An arginine on a loop of the target, a DUF1364 domain-containing protein from Pseudomonadota, offered a positive charge and a long stem to pack against. The binder facing it was a nanobody. Every structure and every verdict on binding here was computed, not measured.

Target: MTDLRKLARGQPCQLRLPGICNHDNETTVLAHVKAGWCGSSKPPDICGIWMCSNCHDVFDGRRYSEYSRTELDAEALRALTQQLVWYVRHGVVRW

Starting nanobody: QVQLQESGGGLVQAGGSLRLSCAASGSIGILDWMGWYRQAPGKEREQVAGITDSGRIGYADSVKGRFTISRDNDTVYLQMNSLKPEDTAVYYCAADVFSPFSPLLFKSYWGQGTQVTVSS

Backbone model:
């Protein structure tokens, strides 16, 4: 079974928020996206985005920014689709 | 395969202005993101400003209202007004190319840096 959290190590941040992103691949983690997810349960790892520490803090609301939730979710959608393409091309997800 | 060439740095008194330029050259790729980072001695590198290929722009809070990023094809500019001594740093241009077939999803390219020194 492929460990999606380990695959995030060293990847460039996919959110890449202008004015926020640190472009430090060493800080990248798999950050879970809760869009459409209810309650306290955690989304599965396939619903995760490779985010640097700065973008992750803003996305999760730990750090203030002028980005609205709508803007953050739009960037998350883009990031998820780009990661899905990468997953298929590298044999992580069969298509 | 992409080279980034910065220019426009130098010494300026507080309250002054400088304009940084960064020209990309080399193998053609789509420059998905261009931006500016800075690093002062003993500090972590921070993004100052960025611009995406779709035109989304953002700034660090410390420079908002004073700095303006713009892009013309493969060249990115940073207009720096009302400069303060705390803006003293090496400024780096950066660019991202989407690389879905490579082990890294984006390939990032960095300039060599240009010194900006703001005296009081």
């Amino acid at each position: 079974m492929t460990d999606l959290r380990k695959l995030a190590r060293g990847q460039p941040c996919q959110l890449r928020l202008p004015g926020i992103c640190n472009h430090d691949n060493e800080t990248t983690v798999l950050a879970h996206v809760k869009a459409g997810w209810c309650g306290s349960s955690k989304p599965p790892d396939i619903c995760g985005i490779w985010m640097c520490s700065n973008c992750h803090d803003v996305f999760d609301g730990r750090r203030y920014s002028e980005y609205s939730r709508t803007e953050l979710d739009a960037e998350a959608l883009r990031a998820l689709t780009q990661q899905l393409v990468w997953y298929v091309r590298h044999g992580v997800v069969r298509w | 395969q992409v080279q980034l060439q910065e220019s426009g740095g130098g010494l300026v008194q507080a309250g002054g202005s400088l304009r940084l330029s960064c020209a990309a050259s080399g193998s053609i790729g789509i420059l998905d993101w261009m931006g500016w980072y800075r690093q002062a001695p003993g500090k972590e590198r921070e993004q100052v400003a960025g611009i995406t290929d779709s035109g989304r722009i953002g700034y660090a809070d410390s420079v908002k209202g004073r700095f303006t990023i713009s892009r013309d094809n493969d060249t990115v500019y940073l207009q720096m007004n009302s400069l303060k001594p705390e803006d003293t740093a090496v400024y780096y241009c950066a660019a991202d190319v989407f690389s879905p077939f490579s082990p890294l999803l984006f390939k990032s390219y960095w300039g060599q840096g240009t010194q900006v020194t703001v005296s009081s």

Numbering runs sequentially along each chain, without an antibody scheme. Initially, binder Asp32 in CDR1 formed a salt bridge with that arginine, target Arg16. Framework Tyr37 and Gln47 hydrogen-bonded to the same loop, CDR2's Arg56 paired with target Glu71 and Glu75, and CDR3 stretched from target Gln11 to the helix bearing Trp86. Each trial mutated the parent, the best binder so far.

## Trial 1

In silico, the affinity of p.Thr52Ala + p.Asp96Gln + p.Pro103Tyr declined relative to the parent. Binder Thr52 had packed on target Pro18, Asp96 had met Arg16 and His23, and Pro103's backbone had hydrogen-bonded to Gln11. The variant had no reliable pose, so lost packing, lost charge and a loosened CDR3 all remained possible causes.

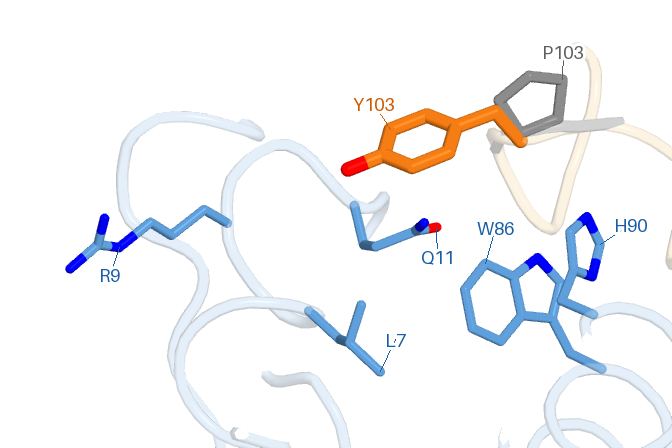
Binder p.Pro103Tyr near target Gln11, Trp86 and His90, with the old side chain gray, the new one orange and target residues blue. The close-ups each come from a single predicted structure, whose polar contacts are dashed; the text counts only contacts that most of the models share.

## Trial 2

I'd call p.Ile57Thr + p.Pro103Ile a predicted loser for binding. Binder Ile57, in CDR2, had only grazed target Pro18 and Tyr67, and the variant could not be placed with confidence. Both replacements of Pro103 had now accompanied a decline, hinting that its ring shaped CDR3 for the backbone bond to target Gln11.

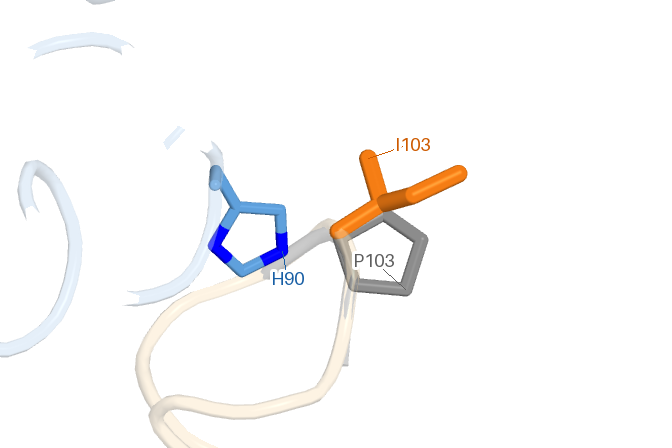
Binder p.Pro103Ile beside target His90.

## Trial 3

The modelled interface after p.Gly58Trp + p.Pro100Trp was plausibly far less stable. Binder Gly58 had lain lightly against target Pro18, Gly19 and Tyr67, while Pro100 had packed on Arg89. No dependable pose emerged. A tryptophan may have been too much for the space a glycine occupied, though either mutation could have been responsible.

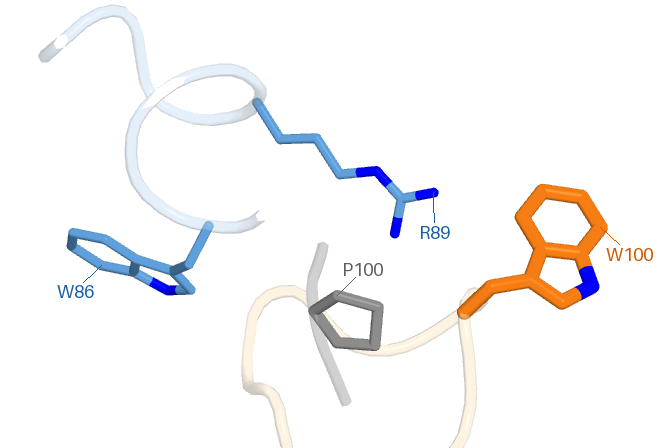
Binder p.Pro100Trp, laid onto the parent's pose, with target Trp86 and Arg89.

## Trial 4

Computed affinity improved with p.Pro100Tyr + p.Ser108Ala, and this variant became the parent. The contacts did not explain why. In CDR3, Tyr100 gave up proline's packing on target Arg89 without finding a steady partner, and Ala108 brushed target His23 just as serine had. Binder Pro103 and Leu104 even lost their contacts with target Gln11.

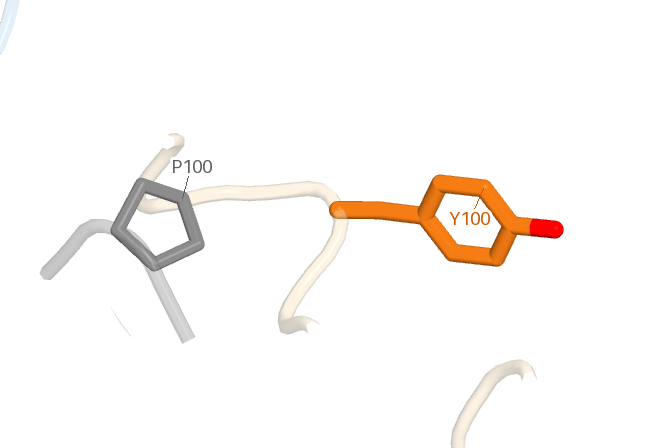
Binder p.Pro100Tyr, with the old binder laid onto the new pose and no target residue close enough to draw.

## Trial 5

I'd call p.Phe98Leu + p.Ala108Thr a loser in the prediction, and the parent stayed. Binder Thr108 packed on target His23, which alanine had hardly reached. However, Leu98 lost the packing that Phe98 had made on target Gln82. A flat ring can lie along a glutamine side chain, and the shorter leucine perhaps could not.

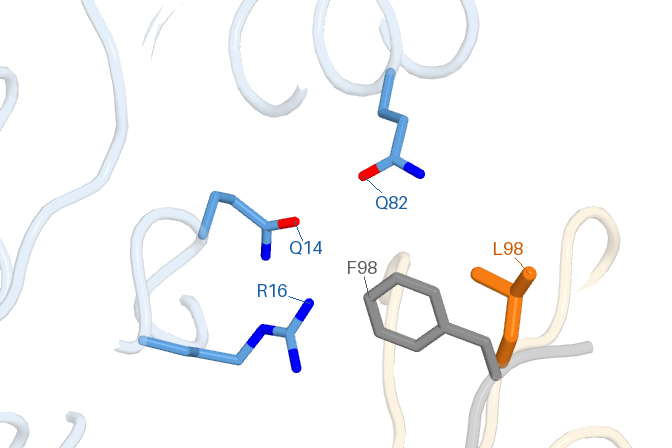
Binder p.Phe98Leu with target Gln14, Arg16 and Gln82.

## Trial 6

After p.Asp32Phe + p.Leu104Ser, the predicted interface was plausibly as stable as before, so neither was kept. Binder Phe32 traded the salt bridge to target Arg16 for packing on Arg16 and Arg78. Where Leu104 had skimmed target Trp86, Ser104 hydrogen-bonded to Gln11, packed on Pro12 and bonded through its backbone to Gln14. These gains may have offset the lost charge pair.

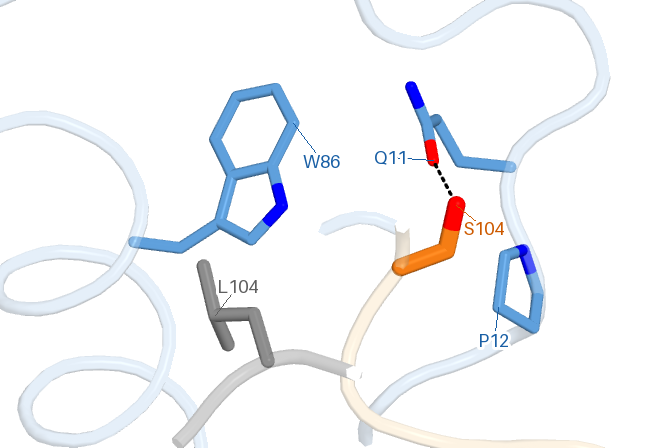
Binder p.Leu104Ser with target Gln11, Pro12 and Trp86, the old binder laid onto the new pose.

## Trial 7

In silico, affinity fell steeply with p.Gly50Tyr + p.Asp96Leu. In the parent, binder Asp96 formed a salt bridge with target Arg16 and a hydrogen bond to His23, neither of which a leucine side chain can supply. Gly50, in CDR2, had just touched target Pro18 and Gly19, where a ring might crowd the loop. Without a credible pose, the two effects could not be separated.

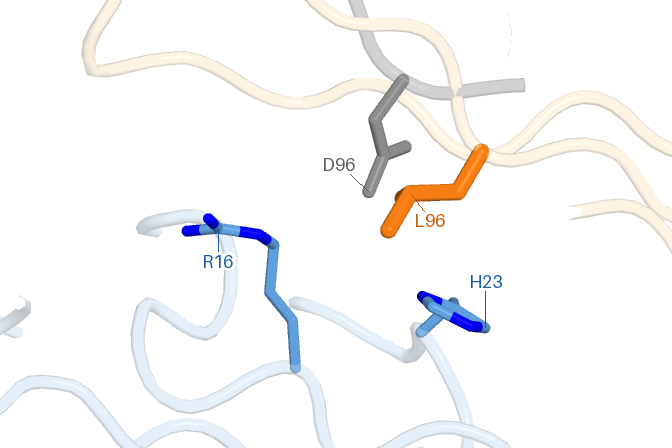
Binder p.Asp96Leu with target Arg16 and His23.

## Trial 8

I'd call p.Thr52Leu + p.Phe106Tyr neutral for predicted binding, and the parent was retained. Binder Leu52 packed on target Pro18 as threonine had. Tyr106, in CDR3, preserved phenylalanine's packing on target Pro12, Gln14 and Arg16 and added hydrogen bonds to Arg16 and Gln82. Such bonds need not help, since polar groups must shed water to make them.

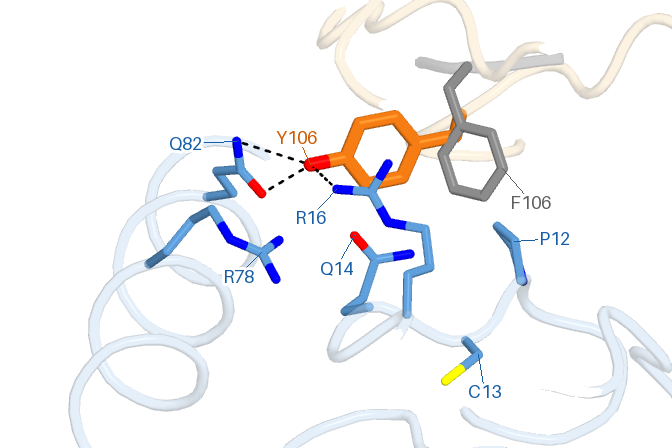
Binder p.Phe106Tyr among target Pro12, Gln14, Arg16 and Gln82.

## Trial 9

The computed interface after p.Asp32Glu + p.Phe106Leu was plausibly much less stable. Glutamate preserved the charge with which binder Asp32 had met target Arg16, but lengthened its reach. Leucine replaced the ring that had rested on target Pro12, Gln14 and Arg16. No trustworthy pose was found, leaving the size of the drop unexplained.

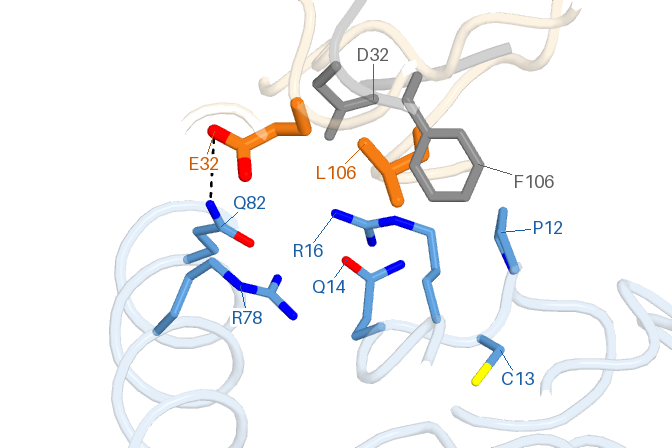
Binder p.Phe106Leu + p.Asp32Glu near target Pro12, Gln14, Arg16 and Gln82.

## Trial 10

Predicted affinity declined sharply with p.Gly50Tyr + p.Leu104Thr. Binder Leu104 had made only glancing contact with target Trp86, and the variant lacked a convincing pose. Tyr50 had now appeared in both this steep loss and trial 7's, with different partners, which strengthened the suspicion of crowding at target Pro18 and Gly19.

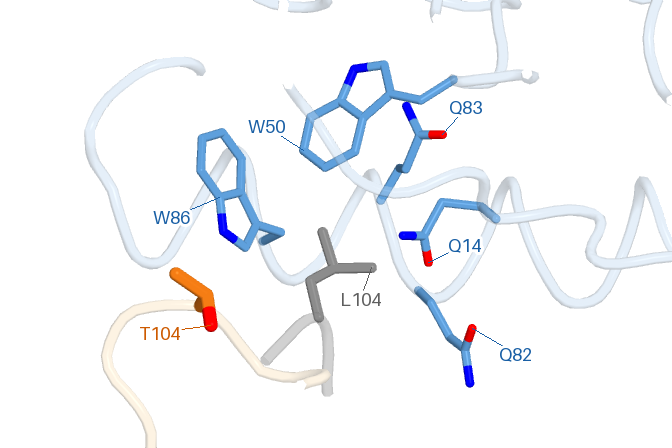
Binder p.Leu104Thr, laid onto the parent's pose, with target Gln14, Trp50 and Trp86.

## Trial 11

I'd call p.Asp32Glu + p.Phe101Asp + p.Phe106Gly a predicted winner, and all were carried forward. Binder Glu32 kept the salt bridge to target Arg16 and added a hydrogen bond to Gln82. Asp101, in CDR3, formed a salt bridge with target Arg89, which phenylalanine had scarcely touched. Gly106 surrendered the ring's packing and only grazed target Pro12, while binder Trp33 gained packing on Arg16.

Better charge pairing may have outweighed the lost ring, though no mutation was isolated. The result also showed that neither Glu32 nor the absence of Phe106 had to be harmful, despite trial 9.

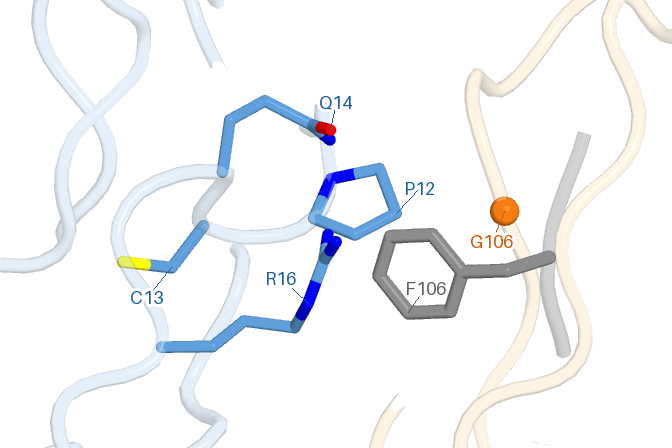
Binder p.Phe106Gly with target Pro12, Gln14 and Arg16.

## Trial 12

The modelled interface after p.Val97Thr + p.Ala108Thr was plausibly more stable, making this the new parent. Binder position 97, in CDR3, had no steady target contact before or after. Thr108 turned alanine's faint touch on target His23 into packing, while binder Asp96 stopped packing there. Thr108 offered the visible gain, but Thr97 could have acted through loop shape. In hindsight, Leu98 looked the likelier liability in trial 5.

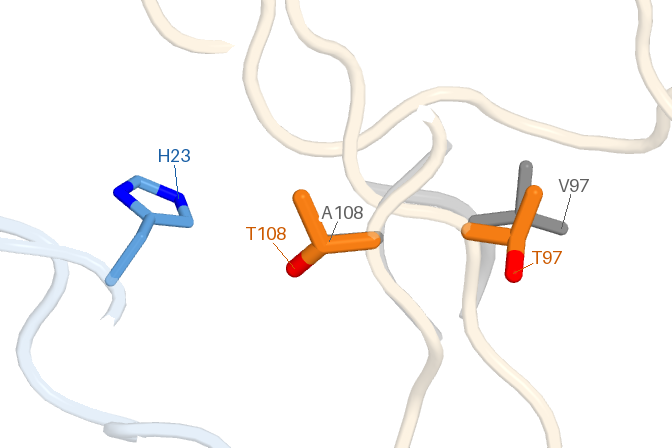
Binder p.Ala108Thr + p.Val97Thr with target His23.

## Trial 13

In silico, the affinity of p.Leu104Ser + p.Thr108Ser was on par with the parent, which stayed. Binder Leu104 had by now settled on target Gln11 and Pro12, and serine kept only Pro12. Ser108 hardly reached target His23, though binder Asp96 resumed packing on it. Backbone bonds to target Gln11 and His23 also disappeared, so the contacts suggested a cost that the outcome did not show.

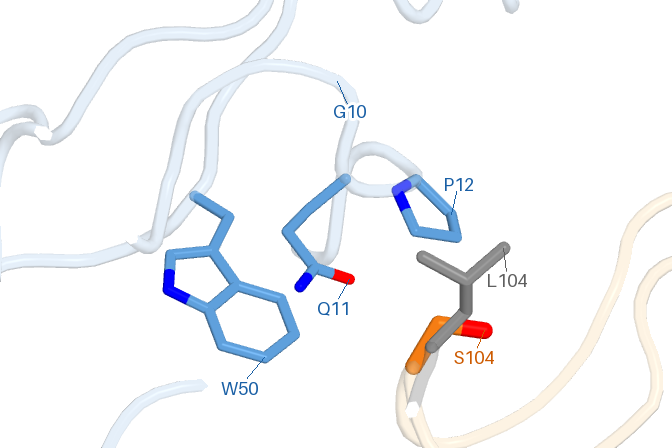
Binder p.Leu104Ser with target Gln11, Pro12 and Trp50.

## Trial 14

I'd call p.Thr52Tyr + p.Tyr100Lys + p.Leu105Tyr a heavy loser for predicted binding. In this parent, binder Thr52 rested on target Pro18, and Tyr100 lay along Gln82, Val85, Trp86 and Arg89. Leu105, in CDR3, nestled among target Gln14, Trp50, Gln82, Gln83 and Trp86. The variant had no reliable pose. Lysine might have been repelled by Arg89, or either new tyrosine might have lacked room.

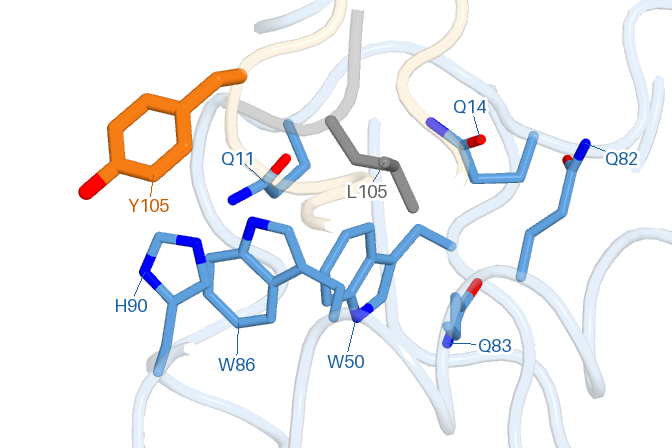
Binder p.Leu105Tyr, laid onto the parent's pose, among target Gln14, Trp50, Gln82, Gln83 and Trp86.

## Trial 15

The predicted interface after p.Phe98Tyr + p.Thr108Ile was plausibly less stable. Binder Tyr98 only skimmed target Gln82, where phenylalanine had packed. Ile108 still packed on target His23, but binder Trp110 lost its packing there, Tyr37 lost its bond to the His23 backbone, and Trp33 left Arg16. Small additions of bulk seemed to have unsettled neighbouring contacts.

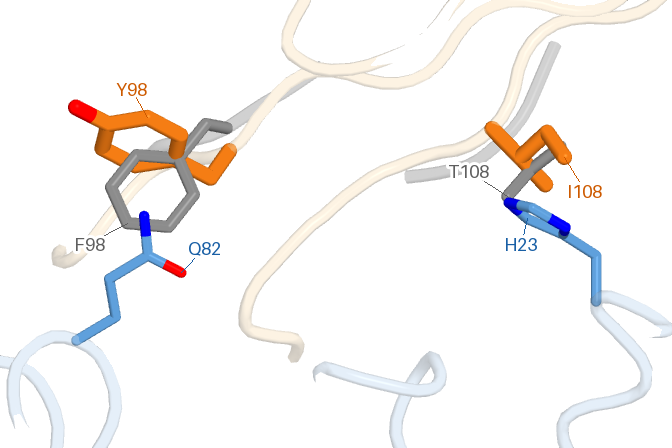
Binder p.Thr108Ile + p.Phe98Tyr with target His23 and Gln82.

## Trial 16

Computed affinity declined with p.Phe98Trp + p.Leu104Ile + p.Leu105Phe. Binder Trp98 packed on target Arg16 instead of Gln82, and Glu32 lost its salt bridge to that arginine, perhaps displaced by the larger ring. Ile104 kept target Pro12 but lost Gln11. Phe105 retained leucine's backbone bonds and most of its packing, losing target Gln83.

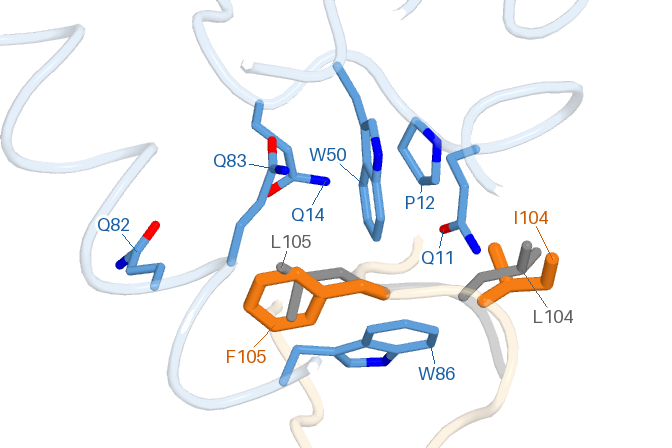
Binder p.Leu105Phe + p.Leu104Ile with target Gln11, Pro12, Trp50, Gln83 and Trp86.

## Trial 17

I'd call p.Gly50Leu + p.Tyr59Phe a loser by a wide predicted margin. Both CDR2 residues had lightly touched target Pro18 and Gly19. Leu50 now grazed Pro18 and His23, while Phe59 had no steady contact. Binder Tyr37 lost its bonds to the backbone of target Cys21 and His23 and its packing on Asn22. As suspected for tyrosine, a side chain at position 50 may have pushed the loop away from the framework.

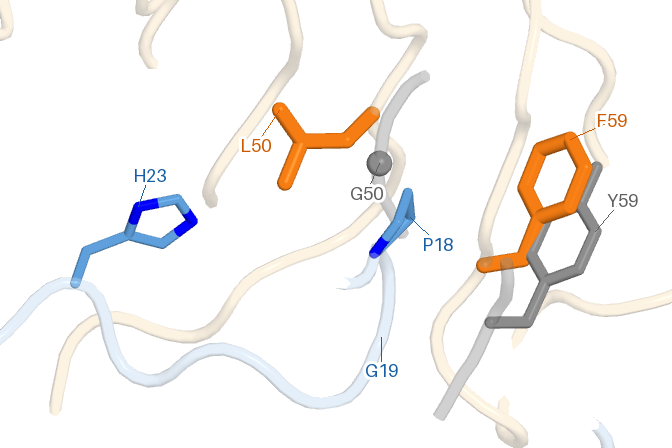
Binder p.Gly50Leu + p.Tyr59Phe with target Pro18, Gly19 and His23.

## What the predictions favor

The best design came from trial 12 and carried p.Asp32Glu + p.Val97Thr + p.Pro100Tyr + p.Phe101Asp + p.Phe106Gly + p.Ser108Thr relative to the start. Its predicted binding was far better, with a confidently modelled interface.

Final nanobody: QVQLQESGGGLVQAGGSLRLSCAASGSIGILEWMGWYRQAPGKEREQVAGITDSGRIGYADSVKGRFTISRDNDTVYLQMNSLKPEDTAVYYCAADTFSYDSPLLGKTYWGQGTQVTVSS

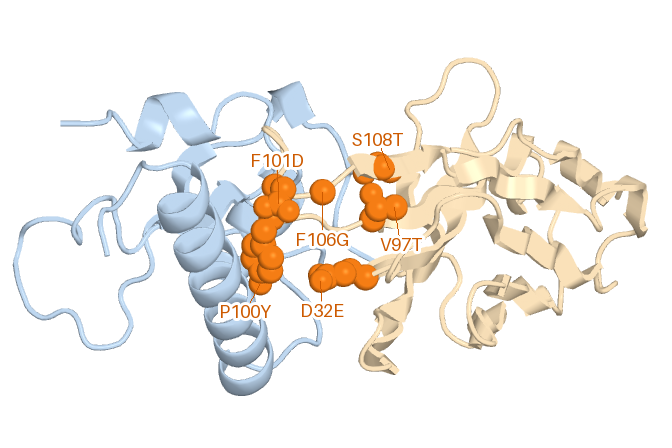
The final complex, with the target pale blue, the binder pale orange and side chains that differ from the start as orange spheres.

The predictions favor complementary charges: binder Glu32 for target Arg16, Asp101 for Arg89, Arg56 for Glu71 and Glu75, and Lys64 for Glu66. Along the target loop from Pro18 to His23, they favor hydrogen bonds from binder Tyr37, Gln47 and Asp96, modest packing from Thr108, and glycine at position 50. Against the helix bearing target Gln82 and Trp86, they favor binder Phe98, Tyr100 and Leu105, with Pro103 nearby bonding to Gln11. Position 104 accepted serine, and position 106 needed no ring in the final setting.

Because mutations always came in groups, the warnings are inferences. The predictions argue against bulk at binder position 50 and possibly 58, removing the acid at 96, replacing Phe98 or Pro103, and putting an aromatic ring in place of Leu105.